# A nanobody against a bacterial CARDB domain-containing protein

Target, a bacterial CARDB domain-containing protein: MASGILGQSAPSASSNTTVYTVPSSILAVVNVMVINRSGSNPVNVRIALSGSSSPSTTEWIEYDVTVPPKGVVERTGMALQAGKRVVVYMSTGDTSVTVTGLEQSA

Starting nanobody, numbered sequentially along the chain: QVQLVESGGGLVQAGGSLRLSCAASRSISNIILSGWYRQAPGKQRELVADIFSDDKTIYADSVKGRFTIARDNAKNTAYLQMNSLKPEDTAVYYCNAQIRLGITIDLWGQGTQVTVSS

The predicted pose of the binder on its target:
């Protein structure tokens, strides 16, 4: 079981990236933070909580939210069961994504 | 560098069976899960099945009861047994492994075509 940083990525533009997958027999409570490292370019951000690395339409909790240069988007306190992933999509390659949280036996 | 190579695809009549294999080029020690995805023409890639390192499994609803995922750790190979195939199972099938090396890394194979004729 883990606590703290559960996953991090600097995702490539225009593709889905799985940042964290809940392991078997674990319930995880997670926070997701996306920052835009660009000083000049906004980014469109999607975040999904999905049982798949290719999320379905209903699984997106952020869909092309615009994050300004040096900006941040954060979603916190989300409980995920085994097999669920935090999946992100970015319109640019200038972002960092961190998943923090707590894993508990389930 | 670890590579995933799929094999076992092909043409089969509806109601038939195929077994797909996904071989890793070397042993992978930090696997969270591995699995199979598929992509039909003009559609998004979708999850078919996952298998965790403790052998627990998750299946897409559309394949439950017909497909079985298994792993042989001694051969660094995952298998997808596909029974009672339907034309809607026609797709390119990709194997996937998720590993933890400080961060989560997805490894993907190049895909193998499965075509189910009516």
């Amino acid at each position: 079981m883990a606590s703290g940083i559960l996953g991090q990525s600097a995702p490539s533009a225009s593709s889905n990236t799985t940042v964290y997958t809940v392991p078997s027999s674990i319930l995880a409570v997670v926070n997701v933070m996306v920052i835009n490292r660009s000083g000049s370019n906004p980014v469109n951000v999607r975040i999904a909580l999905s049982g798949s690395s290719s999320p379905s339409t209903t699984e997106w909790i952020e869909y092309d939210v615009t994050v300004p240069p040096k900006g941040v988007v954060e979603r916190t306190g989300m409980a995920l069961q085994a097999g669920k992933r935090v999946v992100v999509y970015m319109s640019t390659g200038d972002t960092s994504v961190t998943v923090t949280g707590l894993e508990q036996s389930a | 560098q670890v590579q995933l190579v799929e094999s076992g695809g092909g043409l089969v009549q509806a109601g038939g069976s195929l077994r797909l294999s996904c071989a890793a080029s070397r042993s992978i020690s930090n696997i969270i899960l591995s699995g199979w995805y598929r992509q039909a023409p003009g559609k998004q890639r979708e999850l078919v099945a996952d298998i965790f390192s403790d052998d627990k499994t998750i299946y897409a609803d559309s394949v439950k009861g017909r497909f079985t995922i298994a792993r042989d750790n001694a051969k660094n190979t995952a298998y997808l047994q596909m029974n009672s195939l339907k034309p809607e199972d026609t797709a390119v099938y990709y194997c996937n492994a998720q590993i933890r090396l400080g961060i989560t890394i997805d490894l993907w194979g190049q895909g193998t075509q499965v075509t189910v004729s009516s």

All structures and binding effects described here were computed, and none was measured.

## CDR1 and CDR2

We began with L33T, and predicted binding was far weaker than for the parent, the best design at that point. The binder's Leu33, in CDR1, had rested against target Thr21, whereas the variant could not be placed reliably. Threonine, shorter and more polar, may have covered that spot poorly.

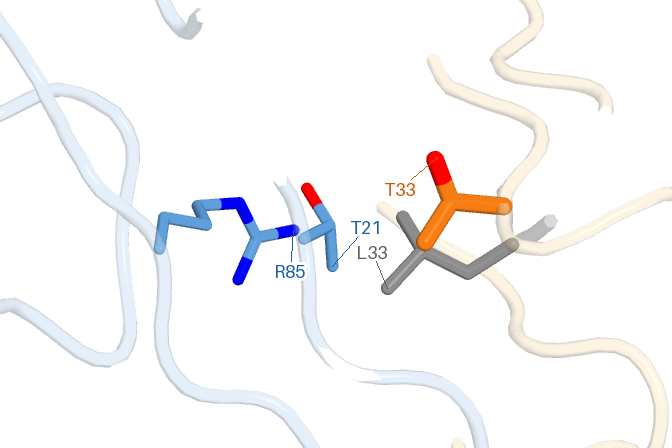
L33T near target Thr21 and Arg85, with the old side chain gray, the new one orange and target residues blue. Only one of the repeated predictions is pictured each time, with dashes for its possible hydrogen bonds; the text follows the consensus of the predictions, so the two can differ.

With F52H, K56S and Q98Y together, modelled binding appeared greatly diminished. In the binder's CDR2, Phe52 had lain against target Pro23, Ser24, Ala82 and Gly83, and Lys56 had hydrogen-bonded to target Ser25. Its CDR3 residue Gln98 had bonded to target Thr21 and Ser53. No dependable pose emerged, and we could not single out a cause.

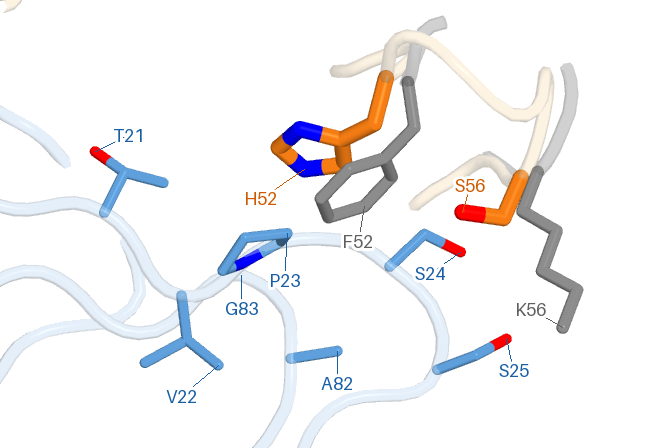
F52H and K56S, laid onto the parent's pose, near target Pro23, Ser24, Ser25, Ala82 and Gly83.

The F52Y mutation alone decreased predicted affinity and left the pose uncertain. Tyrosine adds only a hydroxyl, so perhaps that group lacked room or a partner beside target Pro23 and Ala82.

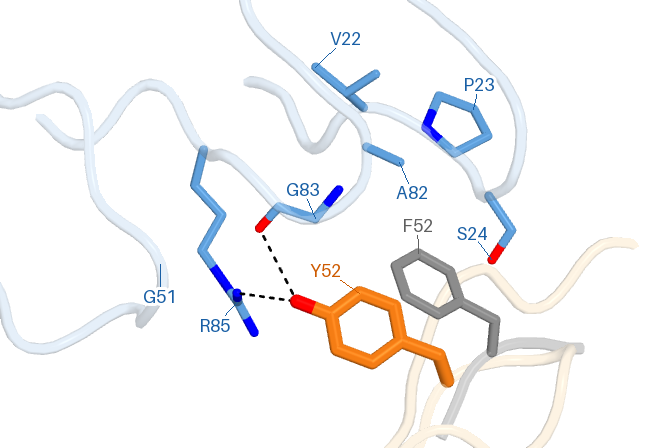
F52Y beside target Pro23, Ser24, Ala82 and Gly83.

## Asp106, Asp50 and the surrounding loops

For the D106F variant, computed binding was much weaker, with no settled pose. The binder's Asp106, in CDR3, had only grazed target Thr18 and Ser53, so its contacts did not explain the loss.

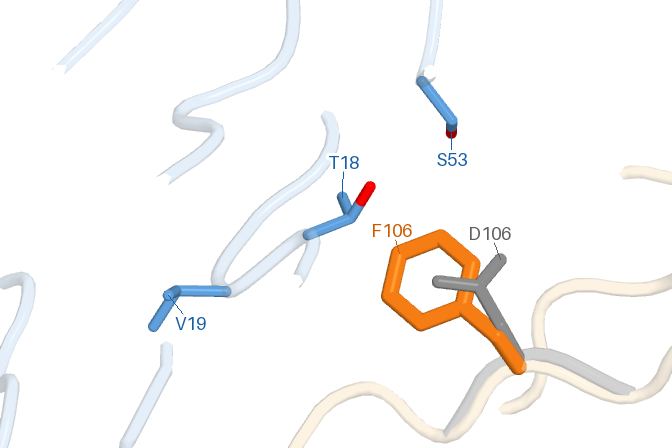
D106F, overlaid on the parent's pose, near target Thr18 and Ser53.

In the presence of I32A, D50G and F52D, predicted binding fell steeply. The binder's Ile32, in CDR1, had touched target Thr21, and its Asp50, in CDR2, had formed a salt bridge with target Arg85. The variant gave up that charge and nonpolar bulk at 32 and 52, and any of these changes could explain its unreliable pose.

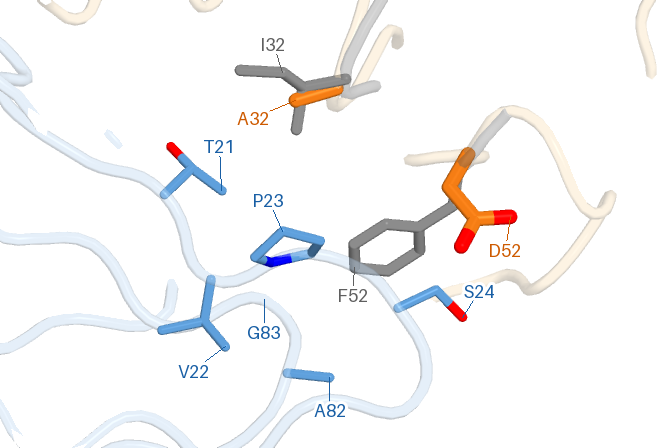
F52D and I32A, overlaid on the parent's pose, near target Thr21, Pro23, Ala82 and Gly83.

On its own, D50S sharply lowered predicted affinity and gave no trustworthy complex. Serine is short and neutral, so the likely cost was the salt bridge to target Arg85.

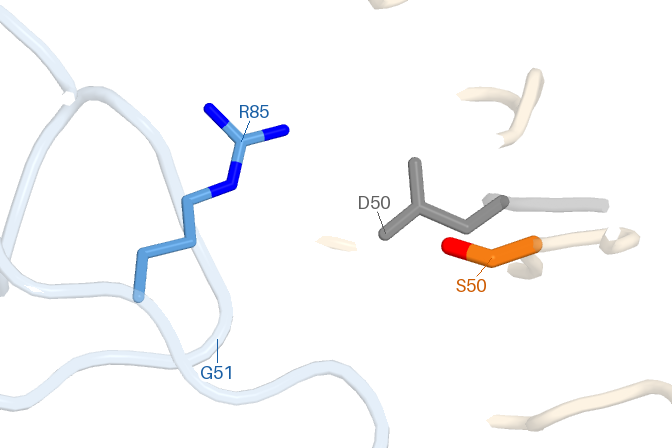
D50S near target Gly51 and Arg85.

Next came I32E, D54L and D106E, and expected binding was far below the parent's. These put a charge where the binder's Ile32 had met target Thr21, removed the CDR2 carboxylate that bonded to target Ser24, and lengthened the acid at 106. The pose was unresolved, and the effects were inseparable.

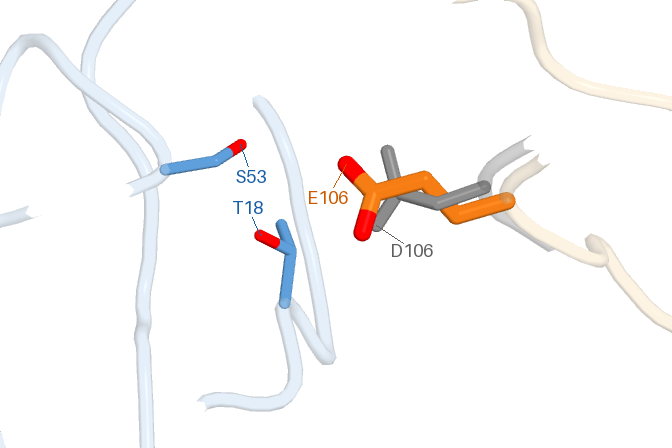
D106E, superimposed on the parent's pose, near target Thr18 and Ser53.

With D50Y, modelled binding appeared much reduced, and the variant had no clear placement. A large neutral ring served no better than serine, which suggested that the charge facing target Arg85 mattered.

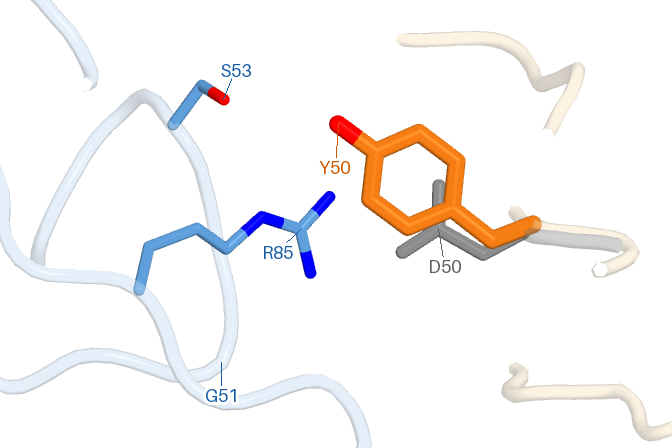
D50Y, superimposed on the parent's pose, near target Gly51, Ser53 and Arg85.

## Position 52 and CDR3

Combining I32L, F52H and R100Y greatly decreased predicted affinity. Besides reshaping the contact with target Thr21 and making the ring at 52 more polar, this removed the binder's Arg100, in CDR3, which had paired with target Glu103. No convincing pose was found, and none of the mutations had been tested alone.

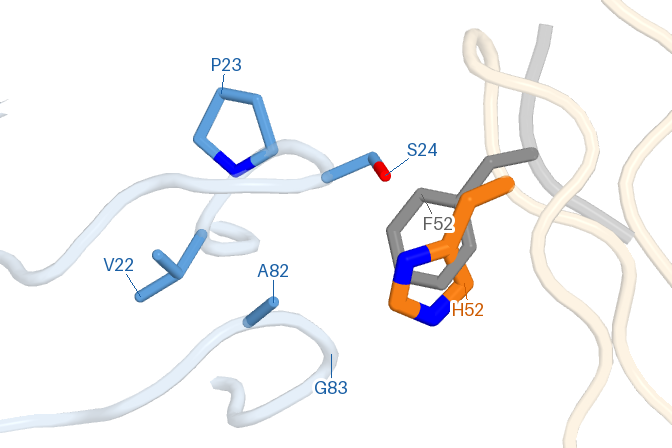
F52H, laid onto the parent's pose, near target Pro23, Ser24, Ala82 and Gly83.

The variant with F52M, T104N and D106Y was predicted to bind far more weakly. The binder's Thr104, in CDR3, had hydrogen-bonded to the backbone of target Val19. Its replacement came with a flexible chain at 52 and an aromatic ring at 106, and the uncertain structure did not show which was responsible.

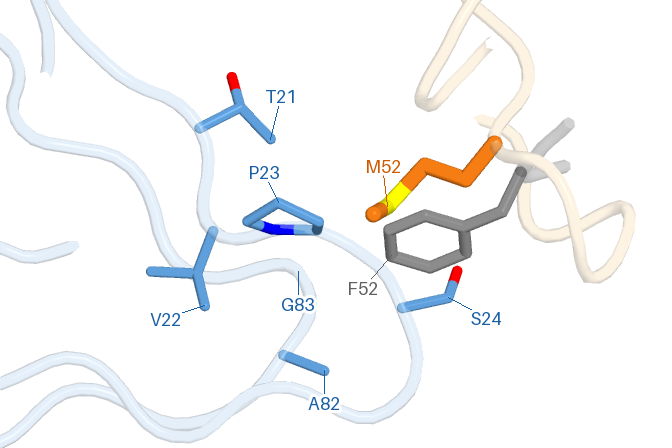
F52M near target Pro23, Ser24, Ala82 and Gly83.

With T104N alone, predicted binding appeared enhanced. The binder's Asn104 traded threonine's hydrogen bond for close contact with target Val19 and Tyr20, while its Gln98 gained contact with target Thr18. The longer amide may have seated CDR3 better along this strand. This variant became the parent, and the previous loss now pointed toward F52M, D106Y or both.

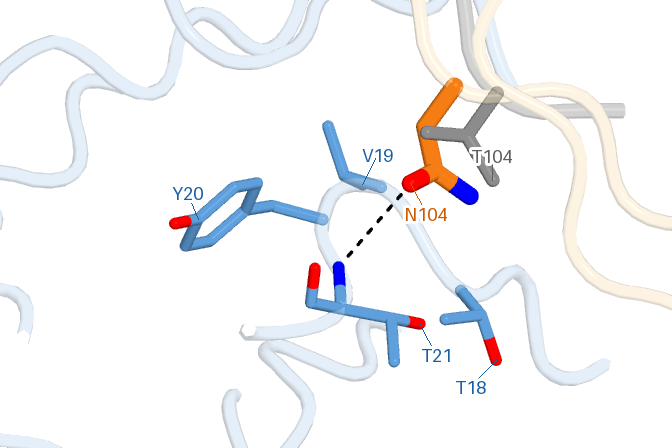
T104N beside target Thr18, Val19, Tyr20 and Thr21.

On this new parent, F52L markedly decreased computed affinity, and no firm pose remained. In these surroundings, leucine apparently could not replace the broad ring near target Ala82 and Gly83.

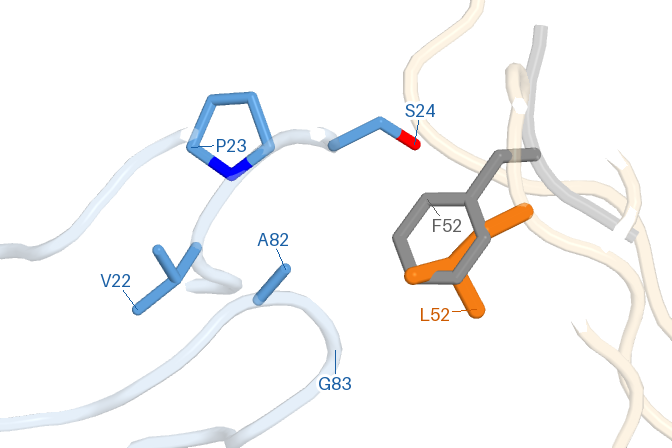
F52L near target Pro23, Ser24, Ala82 and Gly83.

## Along CDR2

For the I58K variant, predicted binding was far stronger than the parent's. The binder's Ile58, in CDR2, had made no lasting target contact, but Lys58 hydrogen-bonded to the backbone of target Gly51. Lysine's long, amine-tipped chain is well suited to reaching a loop carbonyl.

The binder's framework also engaged that loop, with Arg45 bonding through its backbone to target Ser54 and Leu47 touching target Ser52. Its Ile103, in CDR3, met target Ile5. Meanwhile, its Tyr37 lost a bond to target Arg85, and its Phe52 left target Pro23 and Ser24. We carried I58K forward.

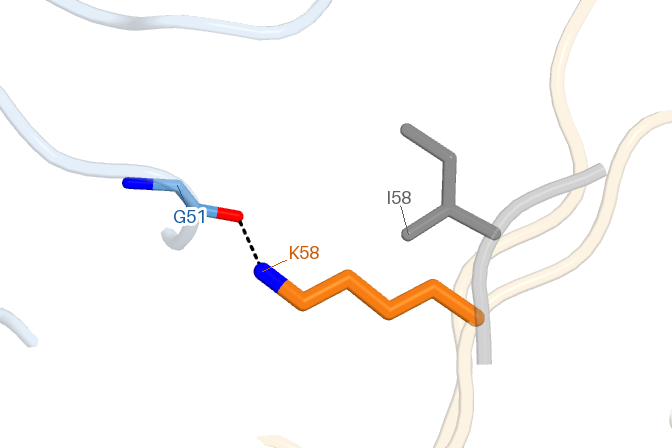
I58K beside target Gly51.

In the presence of D54V, modelled binding dropped heavily and the pose became doubtful. The binder's Asp54 had sat against target Ser24, and a branched, nonpolar valine probably suited that polar loop poorly.

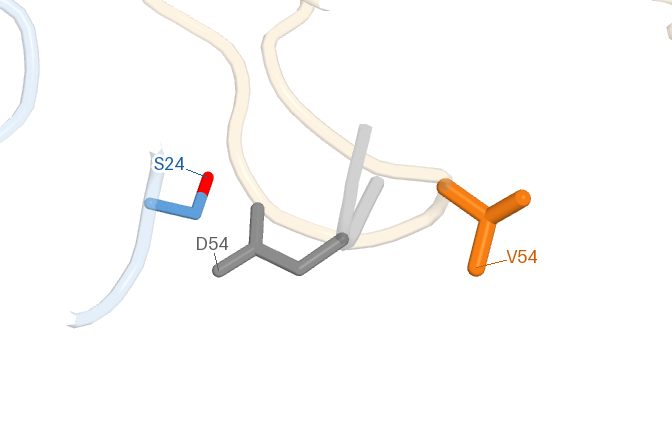
D54V, overlaid on the parent's pose, beside target Ser24.

The D50G mutation, now by itself, greatly lowered predicted affinity and yielded no credible pose. Like serine and tyrosine, glycine offered target Arg85 no countercharge, consistent with the same lost salt bridge.

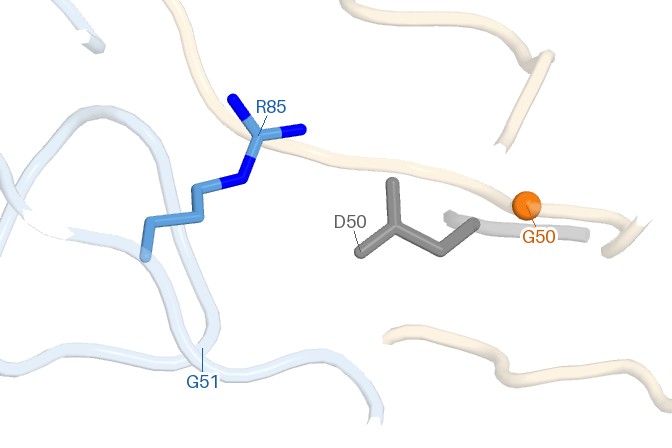
D50G near target Gly51 and Arg85.

## Around Thr21 and Arg85 of the target

For the Q98S variant, computed binding was on par with the parent's, so the parent stayed. The binder's Ser98 kept glutamine's contact and hydrogen bond with target Thr21 but no longer reached target Thr18, so a small hydroxyl seemed sufficient. Elsewhere, the binder's Ile103 gained target Gly7, while its Leu33, Asn104 and Asp106 lost contacts with target Arg85, Val19 and Thr18, respectively.

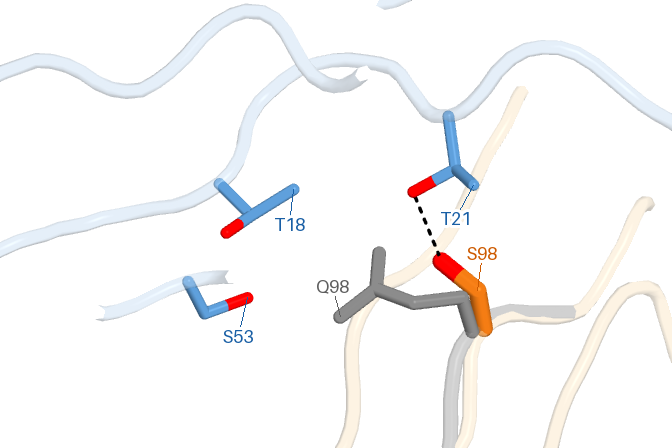
Q98S near target Thr18, Thr21 and Ser53.

With S34V, F52L and Q98S together, predicted binding appeared enhanced, and we kept all three. The binder's Val34, in CDR1, made no steady target contact, just like the serine before it. Its Leu52 touched target Ala82 and Gly83, where the parent's phenylalanine had retained only Gly83, and its Ser98 again bonded to target Thr21.

Target Arg85 changed partners, losing the binder's Asp50 and Leu33 but gaining a hydrogen bond from its Asn96 and a salt bridge with its Asp106. No mutation could take sole credit, since S34V was never isolated and F52L had been tried alone only before I58K. The fit of leucine at 52 seemed to depend on the rest of the binder.

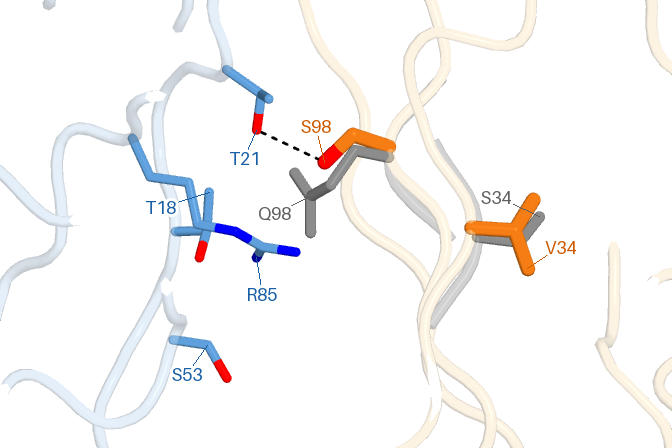
Q98S and S34V, with target Thr18, Thr21, Ser53 and Arg85.

## What the target asks of a binder

That variant was the best overall, carrying S34V, F52L, I58K, Q98S and T104N. It had a confidently modelled interface and was predicted to bind far better than the starting design.

Its sequence: QVQLVESGGGLVQAGGSLRLSCAASRSISNIILVGWYRQAPGKQRELVADILSDDKTKYADSVKGRFTIARDNAKNTAYLQMNSLKPEDTAVYYCNASIRLGINIDLWGQGTQVTVSS

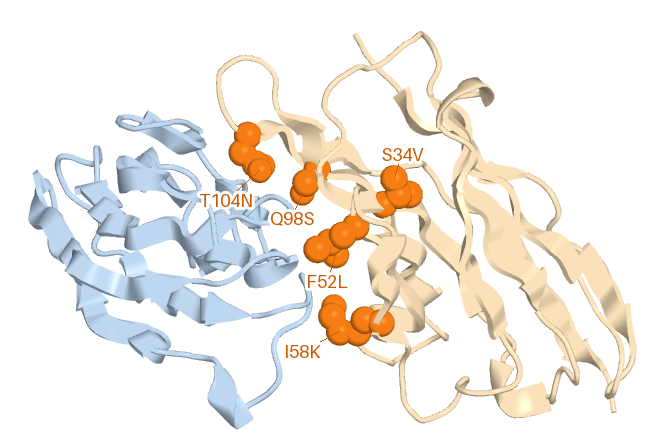
The final complex, with the target pale blue, the binder pale orange and side chains differing from the start as orange spheres.

The predictions favored a lysine at binder position 58, reaching the backbone of target Gly51, with framework Tyr37, Arg45, Leu47 and Trp108 along the same loop. They also favored asparagine at 104, against target Val19 and Tyr20. Around target Thr21, the best design kept nonpolar Ile32 and Leu33, plus a hydrogen-bonding side chain at 98 that could be small.

The target's charges were met by opposite ones, Glu103 by the binder's Arg100 and Arg85 by an aspartate, first at 50 and finally at 106. Target Ser24 appeared to prefer a polar partner such as the binder's Asp54. Target Ala82 and Gly83 suited a nonpolar residue at 52, either phenylalanine or, in the final setting, leucine.

The predictions argued against threonine at binder position 33, tyrosine at 52, valine at 54, phenylalanine at 106 and neutral replacements for Asp50. They also cautioned against dismissing a mutation for good, because both T104N and F52L appeared in poorer variants before joining the best one.